Student: The target is hypoxanthine phosphoribosyltransferase from the FCB group, with this sequence: MRTLISEVDILARVRELAFQIAADDSTPPVVLGILNGAVPFMMELLRQFPEDYAQSADWDFVDASSYAGEVSTGIVKIDRGPVMDCSGRPVLVVDGIVDTGRTIDAVLRHLHTLSPSTVRVATLLDKPSRRVVSVPVDYCGFEIDDHFVVGFGMDVDQRYRSLRFIGVVDDDTEV

The starting antibody Fv, numbered sequentially along each chain, is: VH: QVQLVQSGAEVKKPGASVKVSCKASGYTFTIYPMHWVRQAPGQGLEYMGWIGPGTGNTNYAQKFQGRVTMTRDTSISTVYMEVRRLRSDDTAVYYCATLSPLLEVWGQGTLVTVSS VL: DIVMTQSPSSLSASVGDRVTITCRASQNISYLLHWYQHEPGKAPKLLIYAADLLAGGVTSRFSGSGSGTDFTLTISTLQPEDFATYYCLQNYEGKYTFGGGTKVDIK

Computed backbone of the complex, before any changes:
């Protein structure tokens, strides 16, 4: 395993995104993290918001699955939507990584049934080369090449989520 | 089992007001917006507005702005929809509807008849 | 307000026919278009949501397509229970508008 993005670089970039989000939208949103991969990024993002903005933002989680441990289906199910009223409010969806876009697409379609005023997407990592479904990415931490990555919430078989950096798993032999 | 139960039919005169209730059960009331839709005799479905039961936020279709008020009582999982200054063309069946993916569960409907 | 123009307003068809109904929005509404079936004396039933997603318990004879301004509901093989009125509903930016409806009659 090699380091692709260091802890220092991740924390610096997340701080930049937090101030950009707060500057772009004077109304604090409902921040919705996609379990489990988004959790470290979302917690750091919330921590880096300007203090008054953070205090006024609500946050919750969405649980979505496509088939744990295997990419054998193209179907994404929302197992748990937000448990608070999003109607008339701006919503910020937070994910650890966007690759095919299927998870974000499913989450966005669900959230629009809850009558939010706006919906925007923030992701720590974006792999646009893997895109199958067009989705918005309004805030992007890092755009990466087609690597199999772990750390900072991203896993392989539930392992490596707690790494403080983004690492590449050894089997990246394609050039 | 998710259920929306509406108050009974009403007969009103022009100029009066009507308040229809919609009691929800079988799901978390405060998460999903409650929508109101009506259908006049021989007409299509007409969207009226929604209320977010958790926040109390409302959005009314422009035709009803200023005549319709939606409120809720979270302690009894009930939404109320009031139409003021009734006209004969407000005669319709009024429905509440809610849930994911969108307006999936509907109340039984409430007939409001406006006649002199 | 976003205007939804639904066509045709009515059509006649036989059991087994392929039926196509269209809705046009007055502006881009992305995929935020939904289809309902309505039989007299019953509450409307959701068929398709978010342009092309089949609602739970709805037969695969129904399908939806489109994005932006032009949307289509298709019934691949019309059955006796499918004679009803069909409505599109848009919900762009938390505001909702029904189309005028399409009555599907036998013959």
């Amino acid at each position: 395993m090699r380091t692709l993005i260091s802890e220092v670089d991740i924390l610096a970039r997340v701080r930049e995104l937090a101030f950009q989000i707060a500057a772009d939208d004077s109304t604090p949103p409902v921040v919705l993290g996609i379990l489990n991969g988004a959790v470290p990024f979302m917690m750091e993002l919330l921590r880096q918001f300007p203090e008054d903005y953070a205090q006024s933002a609500d946050w919750d989680f969405v649980d979505a699955s496509s088939y744990a441990g295997e990419v054998s289906t193209g179907i994404v199910k929302i197992d748990r939507g937000p448990v608070m009223d999003c109607s008339g409010r701006p919503v910020l969806v937070v994910d650890g990584i966007v690759d095919t876009g299927r998870t974000i697409d499913a989450v966005l379609r669900h959230l629009h049934t809850l009558s939010p005023s706006t919906v925007r997407v923030a992701t720590l990592l974006d792999k646009p080369s893997r895109r199958v479904v067009s989705v918005p990415v309004d805030y992007c931490g890092f755009e990466i090449d087609d690597h199999f990555v772990v750390g900072f919430g991203m896993d392989v078989d539930q392992r490596y989520r707690s790494l403080r950096f983004i690492g590449v798993v050894d089997d990246d032999t394609e050039v | 089992q998710v259920q929306l139960v509406q108050s009974g039919a009403e007969v009103k005169k022009p100029g009066a007001s009507v308040k229809v209730s919609c009691k929800a059960s079988g799901y978390t009331f405060t998460i999903y917006p409650m929508h109101w839709v009506r259908q006049a005799p021989g007409q299509g479905l007409e969207y009226m507005g929604w209320i977010g039961p958790g926040t109390g936020n409302t959005n009314y279709a422009q035709k009803f702005q200023g005549r319709v008020t939606m409120t809720r009582d979270t302690s009894i999982s009930t939404v109320y929809m009031e139409v003021r200054r009734l006209r004969s063309d407000d005669t319709a069946v009024y429905y509440c509807a809610t849930l994911s993916p969108l307006l999936e569960v509907w109340g039984q409907g409430t007939l409001v008849t406006v006649s002199s | 307000d976003i205007v939804m123009t639904q066509s045709p307003s009515s059509l006649s068809a036989s059991v087994g026919d392929r039926v196509t109904i269209t809705c046009r929005a007055s502006q881009n509404i992305s995929y935020l278009l939904h289809w309902y079936q309505h039989e007299p004396g019953k509450a409307p039933k959701l068929l398709i949501y978010a342009a092309d997603l089949l609602a739970g318990g709805v037969t695969s004879r129904f399908s939806g397509s489109g994005s932006g301004t032009d949307f289509t509901l298709t019934i691949s093989t019309l059955q006796p229970e499918d004679f009803a009125t069909y409505y599109c509903l848009q919900n762009y930016e938390g505001k909702y508008t029904f189309g005028g409806g399409t009555k599907v009659d036998i013959k």

Tutor: Every structure here is a prediction, and each verdict on binding is computed from those structures rather than measured.

Student: What happens with heavy-chain T30N and light-chain Y96F together?

Tutor: Predicted binding is much weaker, so we keep the starting sequence as the working design. Light-chain Tyr96, in CDR-L3, hydrogen-bonds to target Ser115, whereas Phe lacks the hydroxyl and only grazes it. Heavy-chain position 30, in CDR-H1, skims target Asp85 as either Thr or Asn. The missing hydroxyl is the likelier cause, though the mutations are not separated.

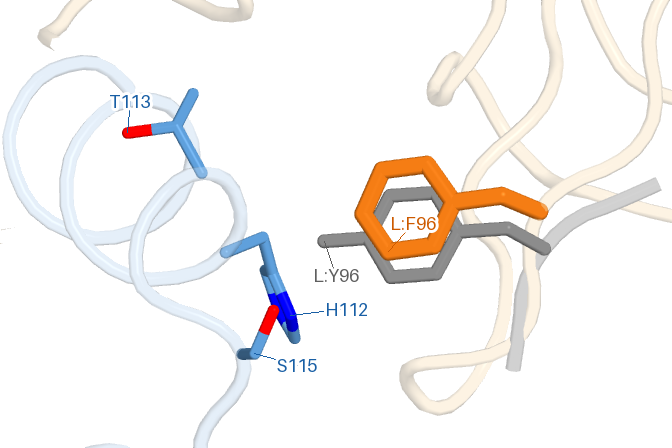
Light-chain Y96F near target His112, Thr113 and Ser115, with the old side chain gray, the new one orange and the target's residues blue. Each close-up shows one of several predicted models, with close polar atoms joined by dashes; the text follows the consensus of the predictions, so the two can differ.

Student: What about light-chain Y31W?

Tutor: Predicted binding is essentially unchanged, and Tyr stays. This CDR-L1 residue rests against Arg109 in a target helix, and the larger Trp also reaches Leu108 and His112. There seems to be room for a bigger ring, but the extra contact brings no clear benefit.

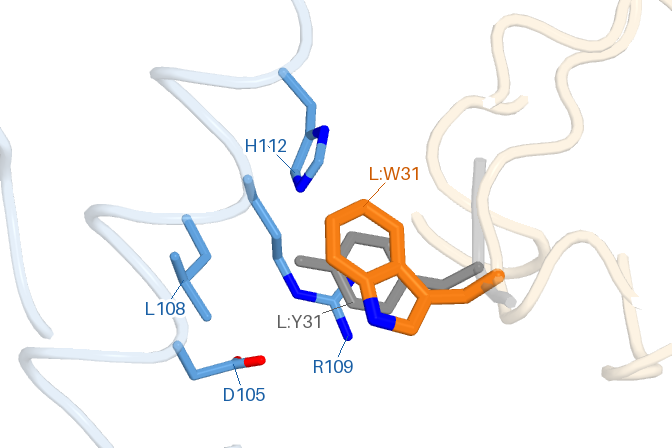
Light-chain Y31W beside target Leu108, Arg109 and His112.

Student: And heavy-chain G52N?

Tutor: The calculation strongly disfavors it, and we keep Gly. This CDR-H2 glycine lightly brushes Asp85 and Ser87 in a target loop. With Asn, the complex has no reliable predicted arrangement. Perhaps a side chain crowds this spot or disturbs a backbone shape that glycine allows.

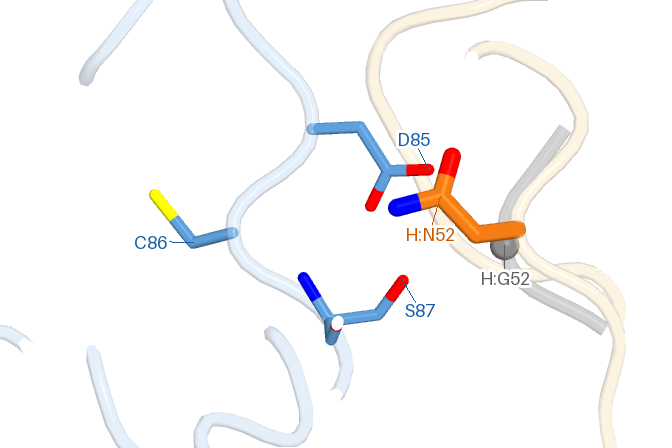
Heavy-chain G52N, laid onto the earlier design's pose, near target Asp85, Cys86 and Ser87.

Student: How does heavy-chain W50H with heavy-chain P101E fare?

Tutor: The modelled interface deteriorates sharply, so both are dropped. In the working design, Trp50 of CDR-H2 lies against target Ser87 and Ser115, and the backbone of Pro101 in CDR-H3 hydrogen-bonds to target Thr113. The mutant cannot be placed with confidence. His offers less surface than Trp, and Glu trades a rigid ring for a flexible, charged side chain; either could be responsible.

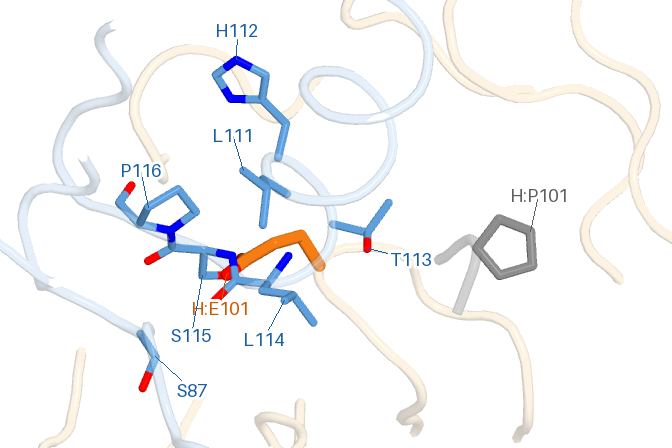
Heavy-chain P101E, laid onto the earlier design's pose, near target His112, Thr113, Leu114 and Ser115.

Student: What if heavy-chain P101H is paired with light-chain Y96T?

Tutor: Predicted binding is greatly reduced, and neither is kept. How this mutant would sit on the target is uncertain. His may reshape the backbone that bonds to target Thr113, and Thr, despite its hydroxyl, is probably too short to reach target Ser115 as Tyr does. We cannot divide the blame.

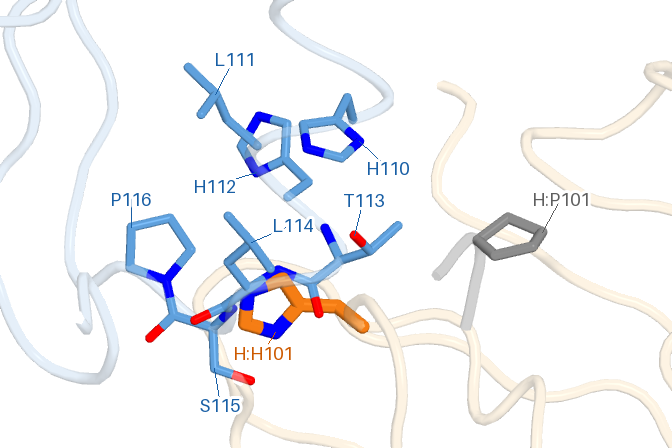
Heavy-chain P101H, laid onto the earlier design's pose, near target His110, Thr113 and Leu114.

Student: What does light-chain L32H do?

Tutor: It leaves predicted binding about level, so Leu remains. Both side chains sit against target His112 from CDR-L1. A polar ring apparently serves that contact about as well as a nonpolar side chain.

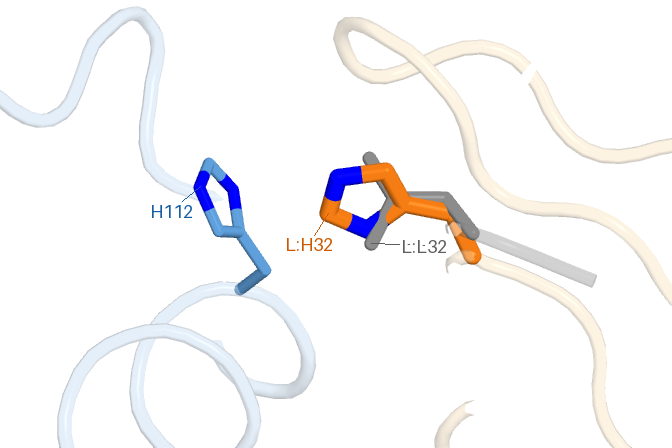
Light-chain L32H beside target His112.

Student: And light-chain A50P?

Tutor: Predicted binding is stronger, and this mutant becomes the working design. Ala50, in CDR-L2, leans on target Arg109 and bonds to it through the backbone. Pro keeps the packing, although that hydrogen bond is not seen here, and heavy-chain Trp50 gains contact with target Gly88. Proline restricts the backbone, so it may hold the loop in a useful shape.

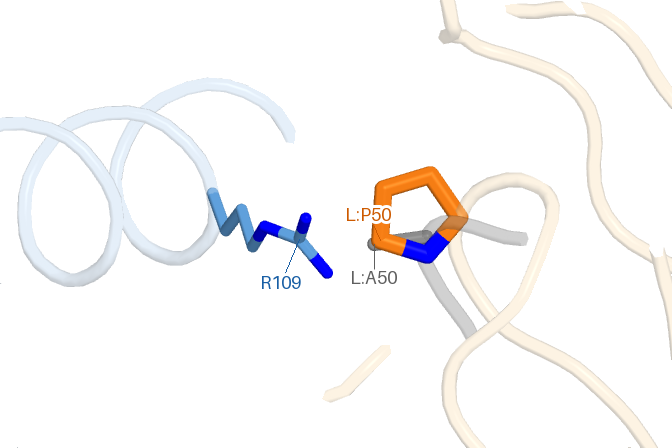
Light-chain A50P beside target Arg109.

Student: What comes of heavy-chain T55N plus heavy-chain L99P?

Tutor: The modelled interface improves, and both are carried forward. In CDR-H2, Thr55 packs against target Asp85 and hydrogen-bonds to it. Asn keeps the packing and the bond from its own backbone, while its amide now bonds to the target backbone at Asp85 and Ser87. In CDR-H3, Leu99 has no lasting contact, but Pro meets target Thr113.

Heavy-chain Ile31 also picks up target Met84, while light-chain Asp52 loses its salt bridge to target Arg109. An amide suits exposed loop backbone, but either mutation could account for the gain.

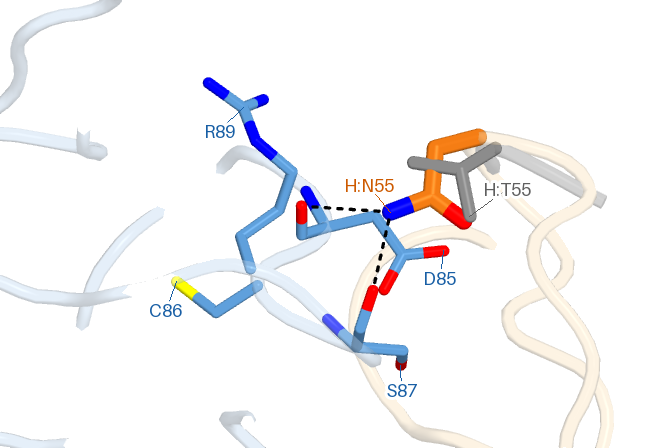
Heavy-chain T55N among target Asp85, Cys86, Ser87 and Arg89.

Student: How about heavy-chain T30A with light-chain Y96V?

Tutor: This pair is heavily disfavored by the calculation and is set aside. Ala30, like Thr, hardly reaches target Asp85. Val96 loses the hydrogen bond to target Ser115 and has no stable contact in its place. That again suggests a need for Tyr's reach and hydroxyl, though each replacement of it comes with another mutation.

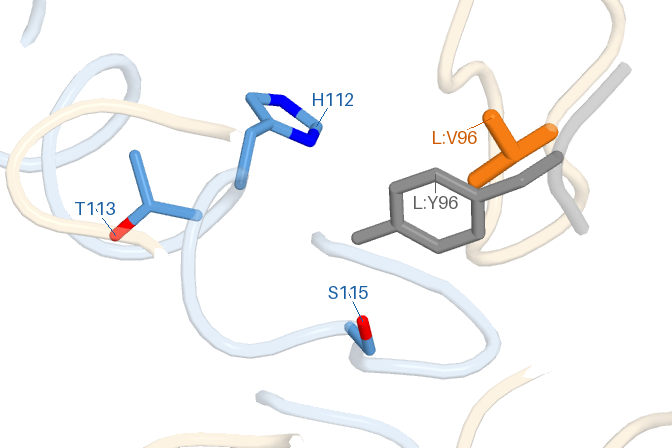
Light-chain Y96V near target His112, Thr113 and Ser115.

Student: What is the effect of heavy-chain N55Q?

Tutor: Predicted binding is reduced, so Asn stays. Gln keeps the bonds to the target backbone at Asp85 and Ser87, adds a bond to the Asp85 side chain and reaches target Arg89. Heavy-chain Asn57 gains a bond to target Ser87 and light-chain Leu53 meets target Arg109, while heavy-chain Ile31 loses target Met84. These contacts do not readily explain the decline; the longer side chain may cost more to hold in place.

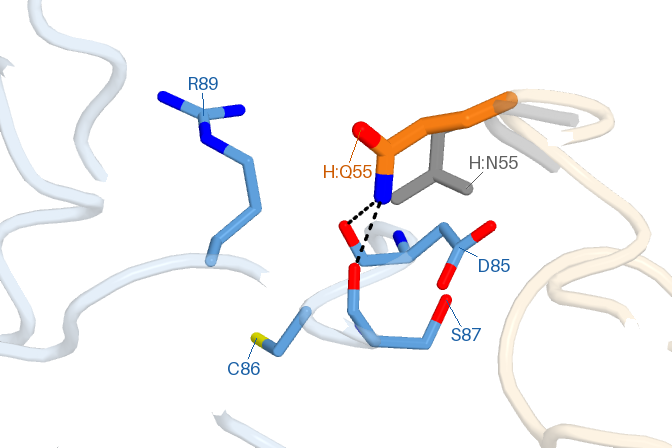
Heavy-chain N55Q among target Asp85, Ser87 and Arg89.

Student: And light-chain Y31L?

Tutor: Predicted binding is weaker, and we retain Tyr. In the current working design it only brushes target Leu108 and His112, but Leu makes no consistent contact at all. Since Trp is tolerated, a large aromatic ring probably suits this stretch of helix better than a shorter aliphatic group.

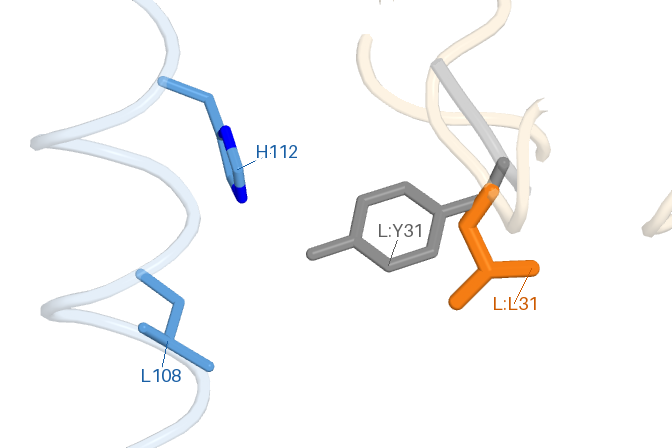
Light-chain Y31L near target Leu108 and His112.

Student: What about heavy-chain G54S?

Tutor: The calculation shows no real preference, so Gly is kept. The backbone of this CDR-H2 residue hydrogen-bonds to target Asp85 either way, and Ser adds some packing against it. A small side chain seems to fit without contributing much.

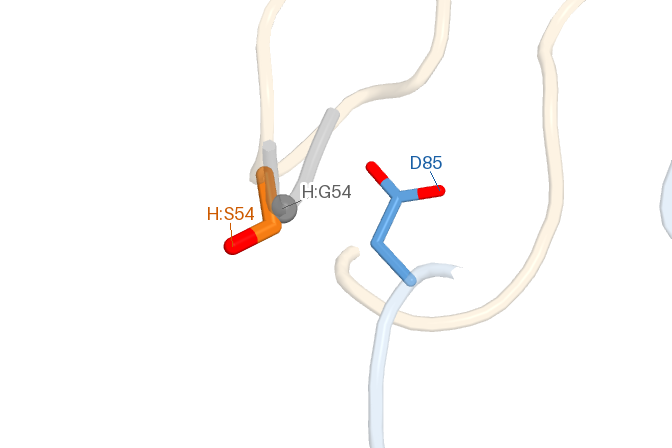
Heavy-chain G54S beside target Asp85.

Student: How do heavy-chain W50F and light-chain G94H do together?

Tutor: The modelled interface deteriorates, and neither is adopted. Phe50 still covers target Ser87 and Ser115 but misses Gly88. In CDR-L3, Gly94 shares a main-chain hydrogen bond with target Pro116, which His gives up for contact with target Ser117. Heavy-chain Leu102 also loses target Thr113, and light-chain Pro50 loses target Arg109. The smaller ring, the replaced glycine or both may loosen the fit.

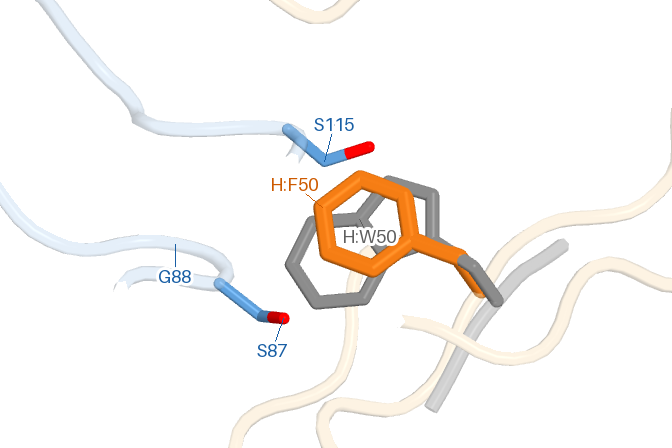
Heavy-chain W50F near target Ser87, Gly88 and Ser115.

Student: And heavy-chain G54E with light-chain L32I?

Tutor: Predicted binding is far weaker, so the working design stands. Glu54 keeps the backbone bond to target Asp85, packs against it and bonds to its backbone too. Ile32, like Leu, touches target His112. Elsewhere, heavy-chain Ile31 loses target Met84, and light-chain Gly94 loses its bond to target Pro116. Repulsion between Glu and Asp85 is plausible, since uncharged Ser is tolerated, but the differently branched Ile may also matter.

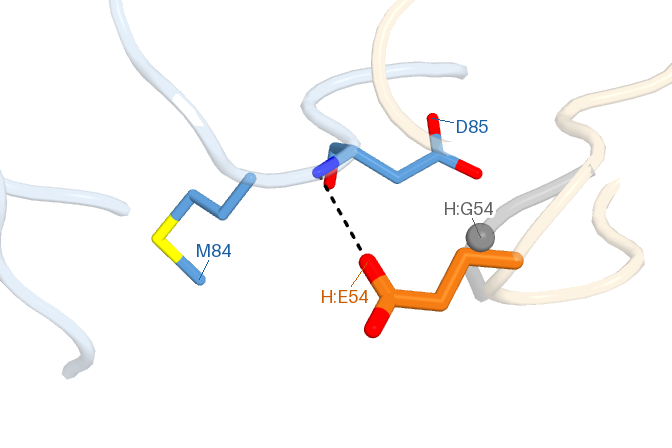
Heavy-chain G54E near target Met84 and Asp85.

Student: What follows from heavy-chain W50R with light-chain P50S?

Tutor: The calculation disfavors them by a wide margin, and both are discarded. No dependable binding arrangement emerges. Arg replaces the broad ring over target Ser87, Gly88 and Ser115 with a flexible, charged group, while Ser removes the favored proline beside target Arg109. Either loss could be costly.

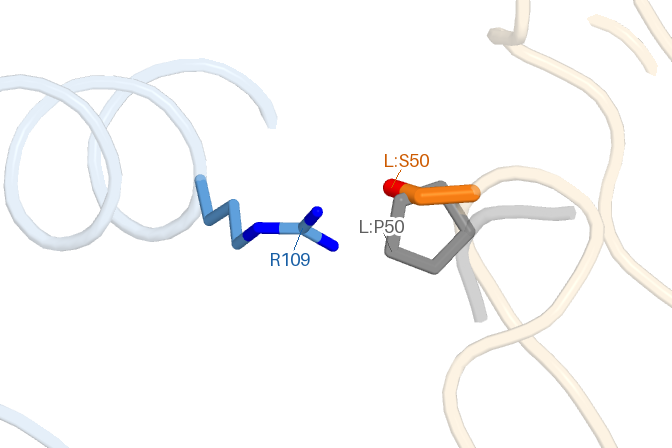
Light-chain P50S, laid onto the earlier design's pose, near target Arg109.

Student: What does heavy-chain L103N do?

Tutor: Predicted binding is improved, and the mutation joins the working design. Neither Leu nor Asn at this CDR-H3 position makes lasting contact with the target. However, light-chain Tyr31 now settles against target Arg109 and His112, and light-chain framework Tyr49 meets target Thr113, which heavy-chain Leu102 releases. The effect is presumably indirect, perhaps through the shape of CDR-H3 or how the chains sit together.

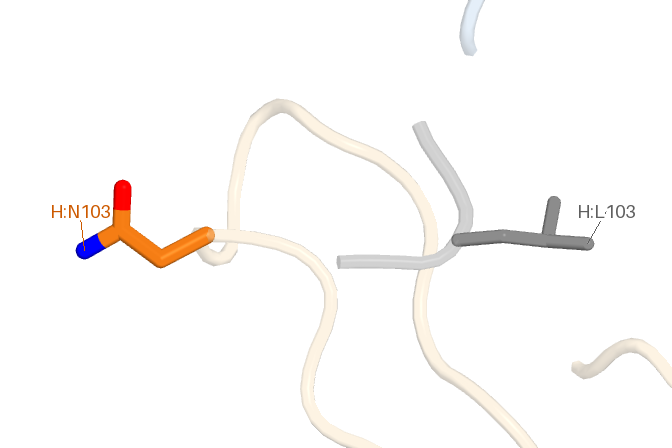
Heavy-chain L103N, with the old binder laid onto the new pose and no target residue close enough to draw.

Student: Which design is best overall?

Tutor: The one carrying light-chain A50P and heavy-chain T55N, L99P and L103N. Its modelled interface is confident, and its predicted binding is much stronger than at the start.

Its sequence is: VH: QVQLVQSGAEVKKPGASVKVSCKASGYTFTIYPMHWVRQAPGQGLEYMGWIGPGNGNTNYAQKFQGRVTMTRDTSISTVYMEVRRLRSDDTAVYYCATPSPLNEVWGQGTLVTVSS VL: DIVMTQSPSSLSASVGDRVTITCRASQNISYLLHWYQHEPGKAPKLLIYPADLLAGGVTSRFSGSGSGTDFTLTISTLQPEDFATYYCLQNYEGKYTFGGGTKVDIK

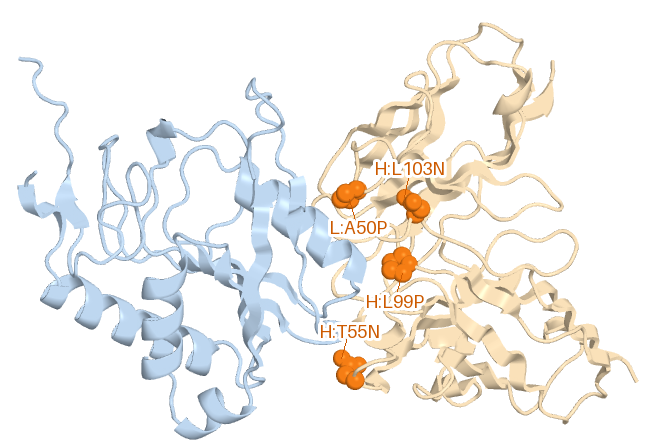
The whole final complex, with the target pale blue, the binder pale orange and the side chains that differ from the start as orange spheres.

Student: So what does this target want from a binder?

Tutor: Along the target loop from Val83 to Gly88, the predictions favor close packing and hydrogen bonds involving backbone. Heavy-chain Ile31 covers Val83 and Met84, while heavy-chain Asn55 and Asn57 offer short amides. Heavy-chain position 54 suits Gly or Ser, and position 52 is best left as Gly.

On the target helix, they favor rings and nonpolar surfaces: light-chain Pro50 and Leu53 against Arg109, a large aromatic at light-chain 31, Leu or His at light-chain 32 against His112, and heavy-chain Tyr32, Pro33 and Pro101 around Thr113 and Leu114. In the final model, light-chain Asp52 again forms its salt bridge with target Arg109, and light-chain Asn91 bonds to the backbone of target His112. Heavy-chain Pro99 and Asn103 make no steady contact there and may help shape CDR-H3.

Around target Ser115 and Pro116, the predictions favor keeping heavy-chain Trp50 and light-chain Tyr96 and Gly94. The evidence for these, for heavy-chain Pro101 and for avoiding an acid beside target Asp85 comes from paired mutations. Single mutations argue against Asn at heavy-chain 52, Gln at heavy-chain 55 and Leu at light-chain 31, and show that extra contacts alone do not ensure stronger predicted binding.